# Mutating a nanobody against a glutaredoxin domain-containing protein

The surface this nanobody covers on its target, a glutaredoxin domain-containing protein, is built mostly from loops. An exposed tyrosine sits next to a Cys-Ala-Pro-Cys motif, a nearby loop offers backbone for hydrogen bonding, and a helix adds a greasy patch of methionines.

Target sequence: MIEVFTSKYCAPCKILKKFLSELNIKYIEVNIDSPDGMERFMKLKTNAIPVMRFRNGKLFIGCPRKKEELIKVLRENGEKVSL

Starting nanobody, 123 residues: QVQLQESGGGLVQAGGSLRLSCAASGQVGGNINMGWFRQAPGKEREFVALILWDDDETYYADSVQGRFTISRDNAETTVYLQMNSLKPEDTAVYYCAALAPTNNSGKVHVLYWGQGTQVTVSS

Here is the predicted structure of the unmutated complex.
């Protein structure tokens, strides 16, 4: 399942979650406002959120500008998107 | 960009107290979550405490819960860590961190780091 690293007051994080939900993409939210979420985030060796971690272990940093871009990113990283 | 400057570290005996400060400057509009991390020699950097910009909601690592208090002065964009009942195990470099939006990006928030301040707790 895709992991999505977020924070409560992160506007691009809210937009990414909305895009994923509208596309019916299941994901695990990793909230970096918690101790456990922050520790997992620090292991990624990146300083930016949101981050998608795909099942193949690759990362995508940031929120795509629109849903069509998100679909492309998901497919390029081995994730299935049912329209 | 955000710059962070820590102060208040030092040497203290076990059971003692210290107060760390971290001043944020640069592009520090509202909506900055701030926190403290620490790194002991030979260990990975670990989370200590976090304060959220809205309602000043706070979170703590289990190892410091009840002994450390994070607080913030929003007028000066400064965060504090009051450390009480210090133990030798608290010896580490303490880093301030800030999670903030980038200018004109809209795509990310970035985690910025300070230079660190040494805290040494002797038994």
């Amino acid at each position: 399942m895709i992991e999505v690293f977020t924070s409560k007051y992160c506007a691009p994080c809210k937009i990414l979650k909305k895009f994923l939900s509208e596309l019916n993409i299941k994901y695990i939210e990793v909230n970096i406002d918690s101790p456990d979420g922050m520790e997992r985030f620090m292991k990624l060796k990146t300083n930016a959120i949101p981050v998608m971690r795909f099942r193949n272990g690759k990362l995508f940093i940031g929120c795509p500008r629109k849903k069509e871009e998100l679909i492309k990113v998901l497919r390029e990283n081995g994730e299935k998107v049912s329209l | 960009q955000v710059q962070l400057q820590e102060s208040g570290g030092g040497l203290v005996q076990a059971g003692g107290s210290l107060r760390l400060s971290c001043a944020a400057s640069g592009q520090v509009g509202g909506n900055i979550n701030m926190g403290w991390f620490r790194q002991a020699p030979g260990k990975e950097r670990e989370f200590v405490a976090l304060i959220l910009w809205d309602d000043d909601e706070t979170y703590y690592a289990d190892s410091v819960q009840g002994r450390f208090t994070i607080s913030r002065d929003n007028a000066e964009t400064t965060v504090y860590l009051q450390m009480n009942s210090l133990k030798p195990e608290d010896t580490a470099v303490y880093y301030c961190a800030a999670l903030a939006p980038t200018n004109n990006s809209g795509k990310v928030h970035v985690l910025y780091w300070g230079q660190g301040t040494q805290v040494t707790v002797s038994s």

Numbering runs sequentially along each chain and follows no antibody scheme. At the start, the binder's CDR1 and CDR2 loops lie near target Ser7, Tyr9 and Asp33. CDR3 makes backbone hydrogen bonds with target Asn47, Ile49 and Cys63, while the framework covers target Met38 and Met42. All structures and outcomes here are model predictions, and experiments might show something different.

## Ser105 to Thr

What does an extra methyl group do at CDR3 Ser105, which has no lasting contact with the target?

The mutation is predicted to be tolerated, and the starting design remains the running best. Thr105 finds no steady partner either, which probably explains the indifference. Binder Arg45 loses its contact with target Met42 at no apparent cost.

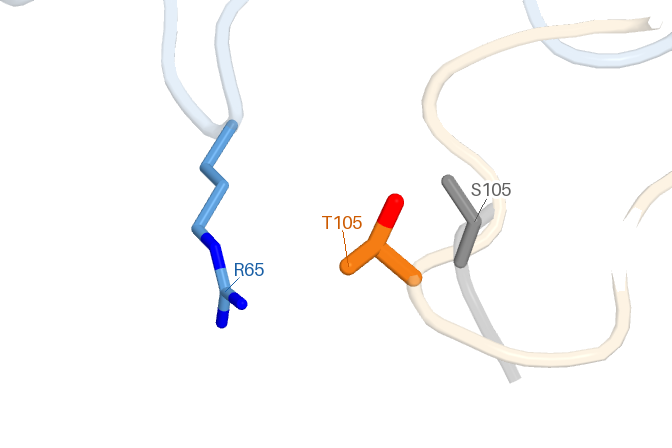
Ser105 to Thr, with the old side chain in gray, the new one in orange and target Arg65 in blue. Dashes in these pictures mark polar contacts in a single prediction; the text follows the consensus of the predictions, so the two can differ.

## Val110 to Pro

CDR3 Val110 rests against target Asn47. How does proline fare in its place?

Predicted affinity falls sharply, and the mutation is dropped. The variant has no reliable binding pose. Its neighbors His109 and Leu111 normally pair with the target's backbone, so proline, with its constrained ring and missing amide hydrogen, may distort that stretch.

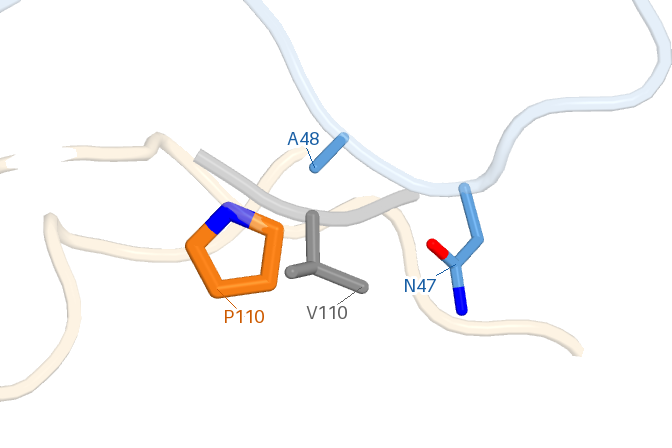
Val110 to Pro, with target Asn47 and Ala48.

## Lys107 to Tyr and Val108 to Gly

In CDR3, Lys107 lies against target Arg65 and shares a backbone hydrogen bond with target Cys63, while Val108 touches target Ala48 and Ile49. What happens when they become tyrosine and glycine?

This is a far poorer predicted binder, and neither mutation is kept. No dependable complex emerges. Glycine could both remove hydrophobic contact and loosen the loop, but its effect cannot be separated from the tyrosine's.

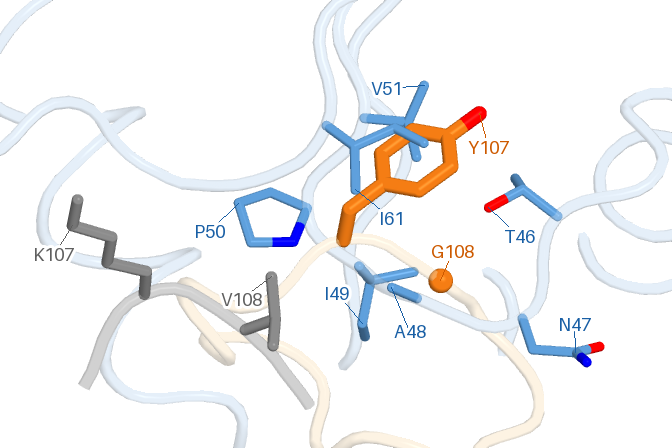
Lys107 to Tyr and Val108 to Gly, laid onto the earlier design's pose, with target residues including Ala48, Ile49 and Ile61.

## Trp53 to Leu and Leu99 to Tyr

CDR2 Trp53 leans on target Tyr9, and CDR3 Leu99 on target Ile49. What comes of shrinking the first to leucine and enlarging the second to tyrosine?

The pair is predicted to be severely damaging, so the starting design stays. The binder's placement becomes uncertain. Lost aromatic contact with Tyr9 and crowding near Ile49 are both plausible causes.

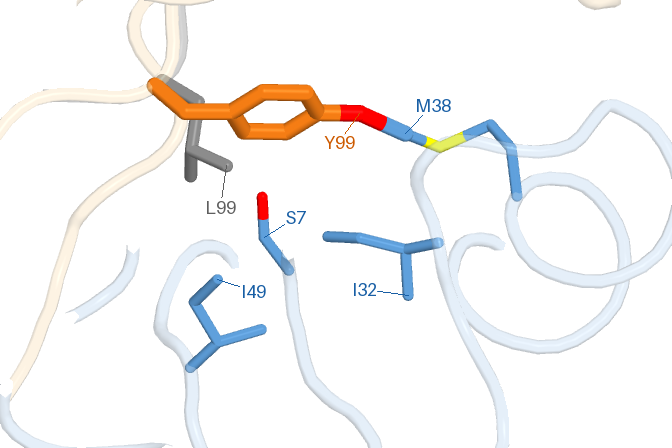
Leu99 to Tyr, with target Ser7, Ile32, Met38 and Ile49.

## Asn33 to Leu

Asn33 in CDR1 hydrogen-bonds to target Ser7. What if leucine, similar in size but nonpolar, replaces it?

Predicted affinity rises substantially, and this variant becomes the running best. Leu33 gives up the hydrogen bond and nestles against target Tyr9, Ile32 and Asp33. Elsewhere, binder Glu44 gains a salt bridge to target Lys45, binder Leu50 reaches target Met38, and the backbone of binder Trp53 bonds to Tyr9, though binder Trp113 leaves target Met42. The site probably rewards burying hydrocarbon more than making a hydrogen bond that water could also supply.

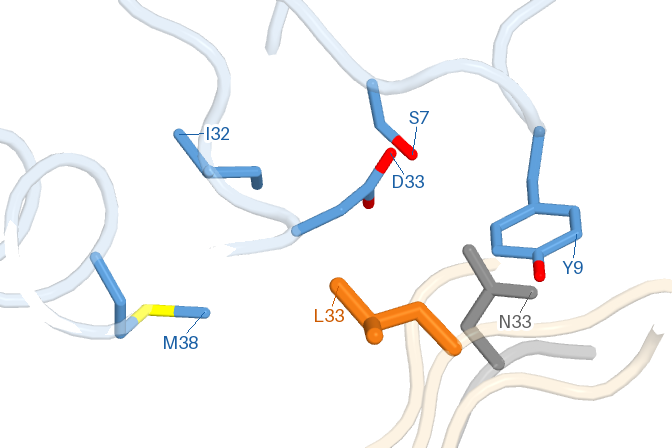
Asn33 to Leu, with target Ser7, Tyr9, Ile32, Asp33 and Met38.

## Leu33 to Tyr

With binder Leu33 now touching target Tyr9, Ile32 and Asp33, how does the larger tyrosine compare?

It comes out far behind in the prediction, and Leu33 stays. There is no trustworthy pose to inspect, but a space that suits leucine may be too tight for a rigid ring tipped with a hydroxyl.

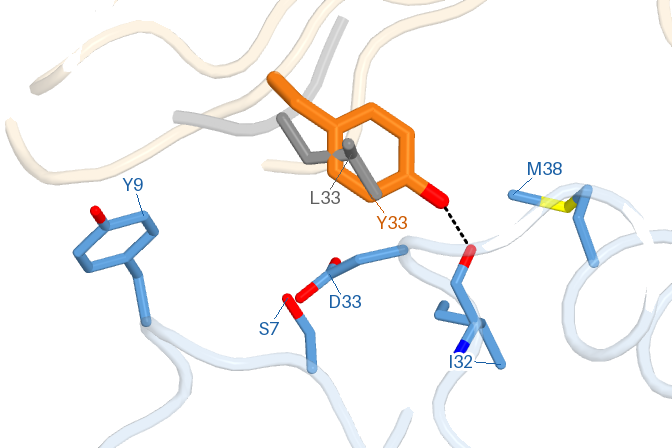
Leu33 to Tyr, with target Ser7, Tyr9, Ile32, Asp33 and Met38.

## Lys107 to Glu

Binder Lys107, held by its backbone to target Cys63, puts a positive charge beside the positive target Arg65. What does reversing that charge do?

Predicted affinity falls, so lysine is retained. Glu107 keeps the backbone bond and the contact with Arg65, and even forms a salt bridge to it. These contacts do not explain the loss, although exposed salt bridges often repay little of the cost of shedding water.

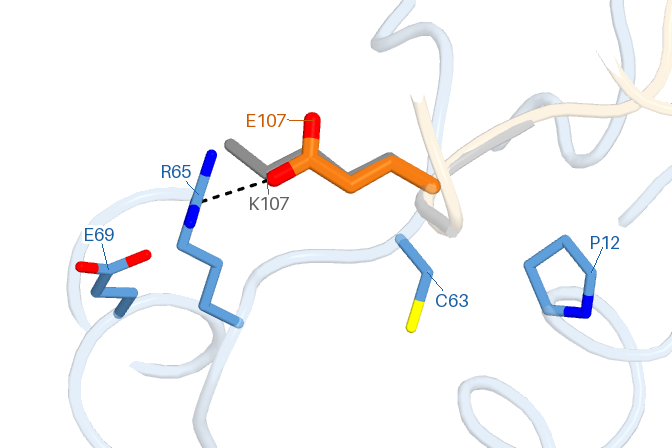
Lys107 to Glu, with target Pro12, Cys63, Arg65 and Glu69.

## Leu52 to Trp and His109 to Phe

CDR2 Leu52 touches target Tyr9 and Asp33. CDR3 His109 covers target Cys10 and Pro12, hydrogen-bonds to the backbone of Tyr9, and pairs its own backbone with target Ile49. How do tryptophan at 52 and phenylalanine at 109 perform?

Together they make a much poorer predicted binder and are discarded. Trp52 adds contact with target Lys8, and binder Glu57 gains a salt bridge to that lysine. Phe109 keeps the packing and backbone pairing but cannot hydrogen-bond to Tyr9. Binder Leu33 also parts from target Tyr9 and Ile32, and binder Trp53 loses its backbone bond to Tyr9. Either the added bulk or the missing polar group could be unsettling this area.

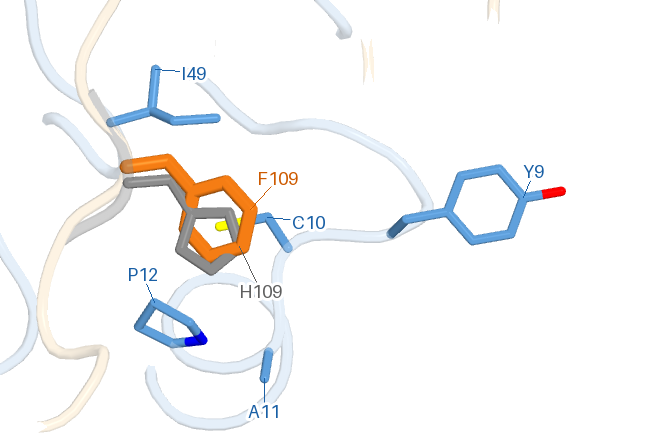
His109 to Phe, with target Tyr9, Cys10, Ala11, Pro12 and Ile49.

## Asn104 to Gly and Gly106 to Thr

In CDR3, Asn104 has no regular partner on the target, and Gly106 only grazes target Pro12. What follows from putting glycine at 104 and threonine at 106?

The combination is predicted to be advantageous, and both mutations join Leu33 in the running best. Gly104 makes no steady contact and Thr106 still only brushes Pro12, so the interface offers no explanation. Moving the flexible glycine may help the loop adopt its bound shape, but neither mutation can be credited alone.

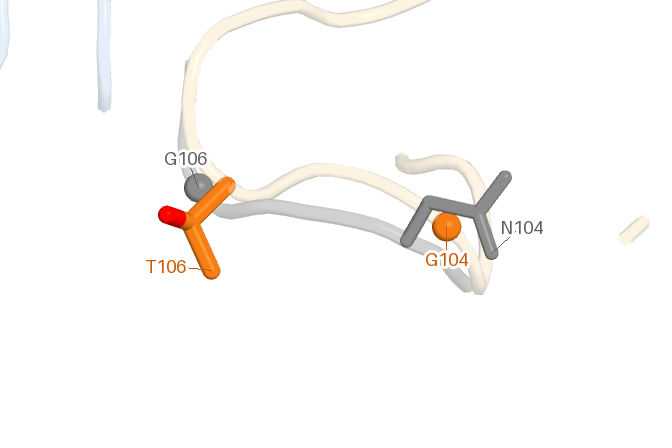
Asn104 to Gly and Gly106 to Thr, with no target residue close enough to draw.

## Leu52 to Gly

Binder Leu52 sits against target Tyr9 and Asp33. What is the effect of removing its side chain?

Predicted affinity falls steeply, and leucine stays. Gly52 hardly reaches Tyr9. Binder Asp55 picks up contacts with target Lys8 and Tyr9, but binder Leu33, Glu44 and Leu50 lose target Ile32, Lys45 and Ser34, respectively. Leucine seems to fill a space that helps seat the wider interface.

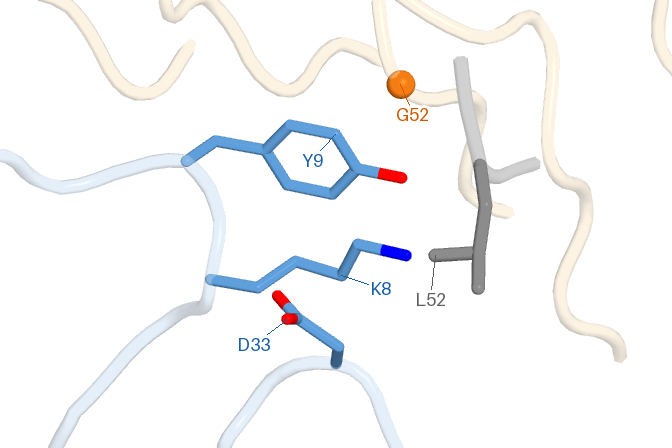
Leu52 to Gly, with target Lys8, Tyr9 and Asp33.

## Val108 to Ala

What happens when binder Val108, in contact with target Ala48 and Ile49, is trimmed to alanine?

The variant comes out far behind in the prediction and is set aside. Ala108 only skims target Pro12, Ile49, Pro50 and Gly62. New contacts from binder Leu50 to target Asp33 and binder Leu111 to target Met38 do not compensate. A lone methyl group is probably too small for this hollow.

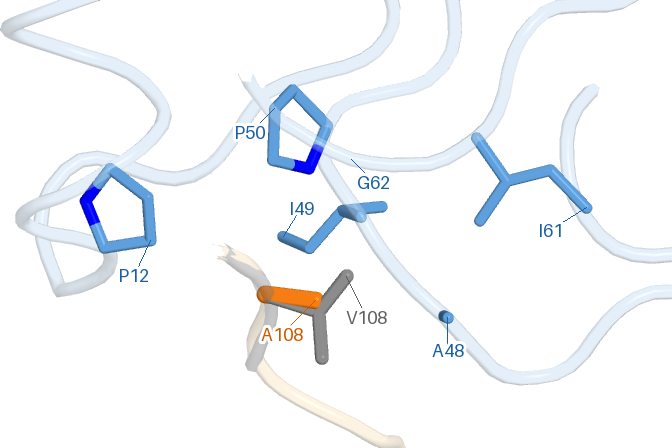
Val108 to Ala, with target Pro12, Ala48, Ile49, Pro50, Ile61 and Gly62.

## Glu57 to Ser

CDR2 Glu57 forms a salt bridge with target Lys8 in the starting design but has no stable contact in the running best. Does changing it to serine matter?

Predicted affinity holds about level, and the running best is unchanged. Ser57 also stays clear of the target, suggesting that the charge contributes little. Binder Trp53 stops packing against target Tyr9, without evident penalty.

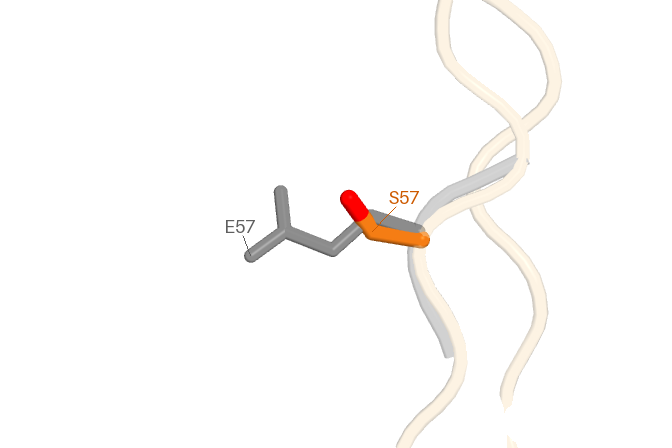
Glu57 to Ser, with no target residue near enough to show.

## Lys107 to Pro

Binder Lys107 still lies along target Arg65 and bonds through its backbone to target Cys63. How does proline do here?

It is predicted to be damaging and is not adopted. Pro107 preserves the backbone bond but touches target Pro12 instead of Arg65, and binder Asp54 loses a backbone hydrogen bond to target Tyr9. Since glutamate also falls short while touching Arg65, lysine's long, flexible chain or its charge may matter more than that contact alone.

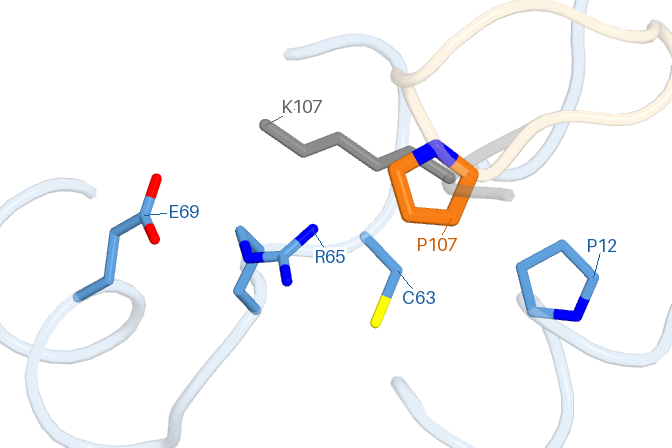
Lys107 to Pro, with target Pro12, Cys63, Arg65 and Glu69.

## Ile32 to Met and Leu33 to Asp

The binder's own Ile32 lightly brushes target Tyr9, while its Leu33 meets target Tyr9, Ile32 and Asp33. What do methionine and aspartate do at these CDR1 positions?

The result is a far poorer predicted binder, and both mutations are left behind. No convincing pose is found. Aspartate would put a negative charge in a largely nonpolar site beside target Asp33, a likely problem, though methionine may contribute too.

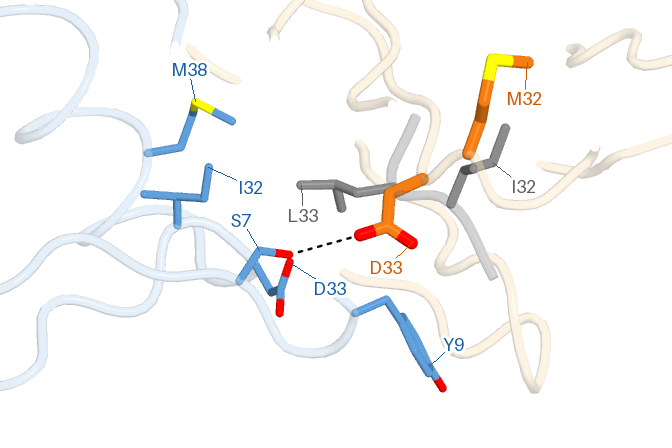
Ile32 to Met and Leu33 to Asp, with target Ser7, Tyr9, Ile32, Asp33 and Met38.

## Val110 to Arg

What if binder Val110, against target Asn47, becomes a long, charged arginine?

Arginine is predicted to be tolerated, with no clear gain, so the running best keeps valine. Arg110 still touches Asn47. Binder Asp55 gains a salt bridge to target Lys8, while binder Trp53 loses its packing against target Tyr9. Taken with the proline variant, this suggests that backbone shape matters more than side chain identity here.

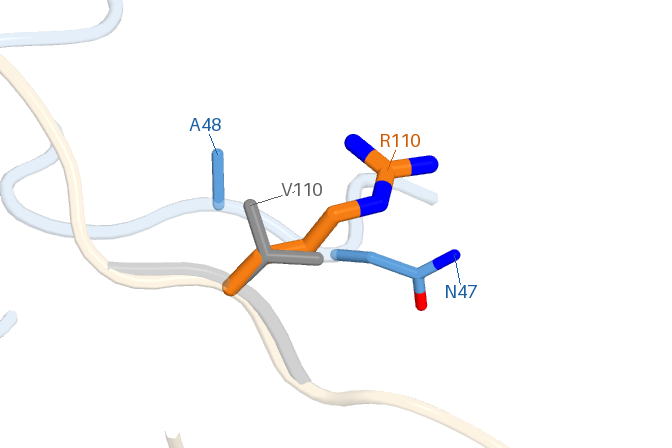
Val110 to Arg, with target Asn47 and Ala48.

## Val108 to Tyr

Binder Val108 rests on target Ala48 and Ile49. How does the site respond to tyrosine?

Predicted affinity falls a long way, and valine remains. Tyr108 touches target Ala48 and Gly62 but no longer Ile49. Binder Leu33 loses target Asp33, and binder Asp54 loses its backbone bond to target Tyr9. The ring is probably too large, shifting the binder enough to disturb the other loops.

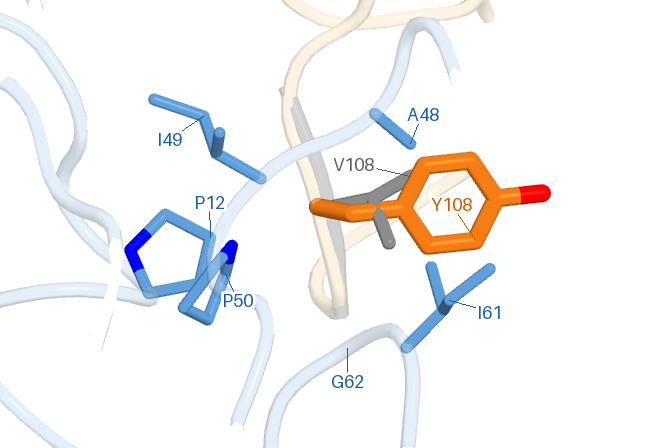
Val108 to Tyr, with target Pro12, Ala48, Ile49, Pro50, Ile61 and Gly62.

## The final design: Asn33 to Leu, Asn104 to Gly and Gly106 to Thr

The best design overall carries these three mutations. It is a far better predicted binder than the start, and its interface is modelled with confidence.

Final sequence: QVQLQESGGGLVQAGGSLRLSCAASGQVGGNILMGWFRQAPGKEREFVALILWDDDETYYADSVQGRFTISRDNAETTVYLQMNSLKPEDTAVYYCAALAPTNGSTKVHVLYWGQGTQVTVSS

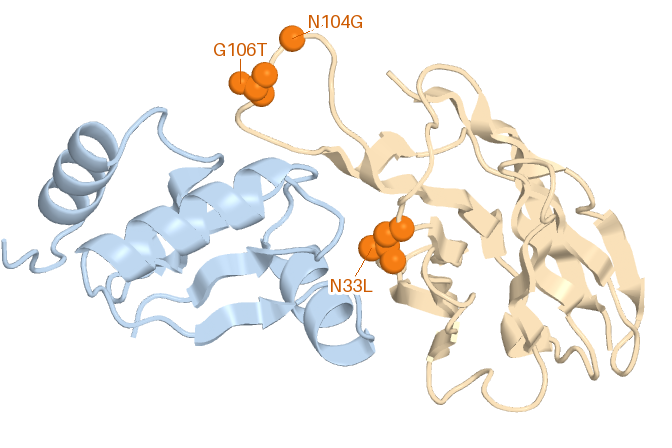
The whole final complex, with the target in pale blue, the binder in pale orange and side chains that differ from the start as orange spheres.

## What this target wants from a binder

The predictions favor medium-sized aliphatic side chains at key binder positions: leucine at 33 against target Tyr9, Ile32 and Asp33, leucine at 52 against target Tyr9 and Asp33, and valine at 108 against target Ala48 and Ile49.

They also favor a CDR3 whose residues 107, 109 and 111 pair with the backbone of target Cys63, Ile49 and Asn47. Lysine is the best residue tried at 107, and Gly104 with Thr106 helps as a pair. Binder His109 and Asp54 hydrogen-bond to target Tyr9, and framework Phe37 covers the target's methionines, though no variant isolates their contributions. Binder positions 57, 105 and 110 allow some variation.

The changes to avoid, according to the predictions, are tyrosine at 33 or 108, very small residues at 52 or 108, proline at 107 or 110, and probably a charge at 33. Glutamate at 107 also loses despite its salt bridge. On this surface, a close hydrophobic fit appears to count for more than an added charge pair.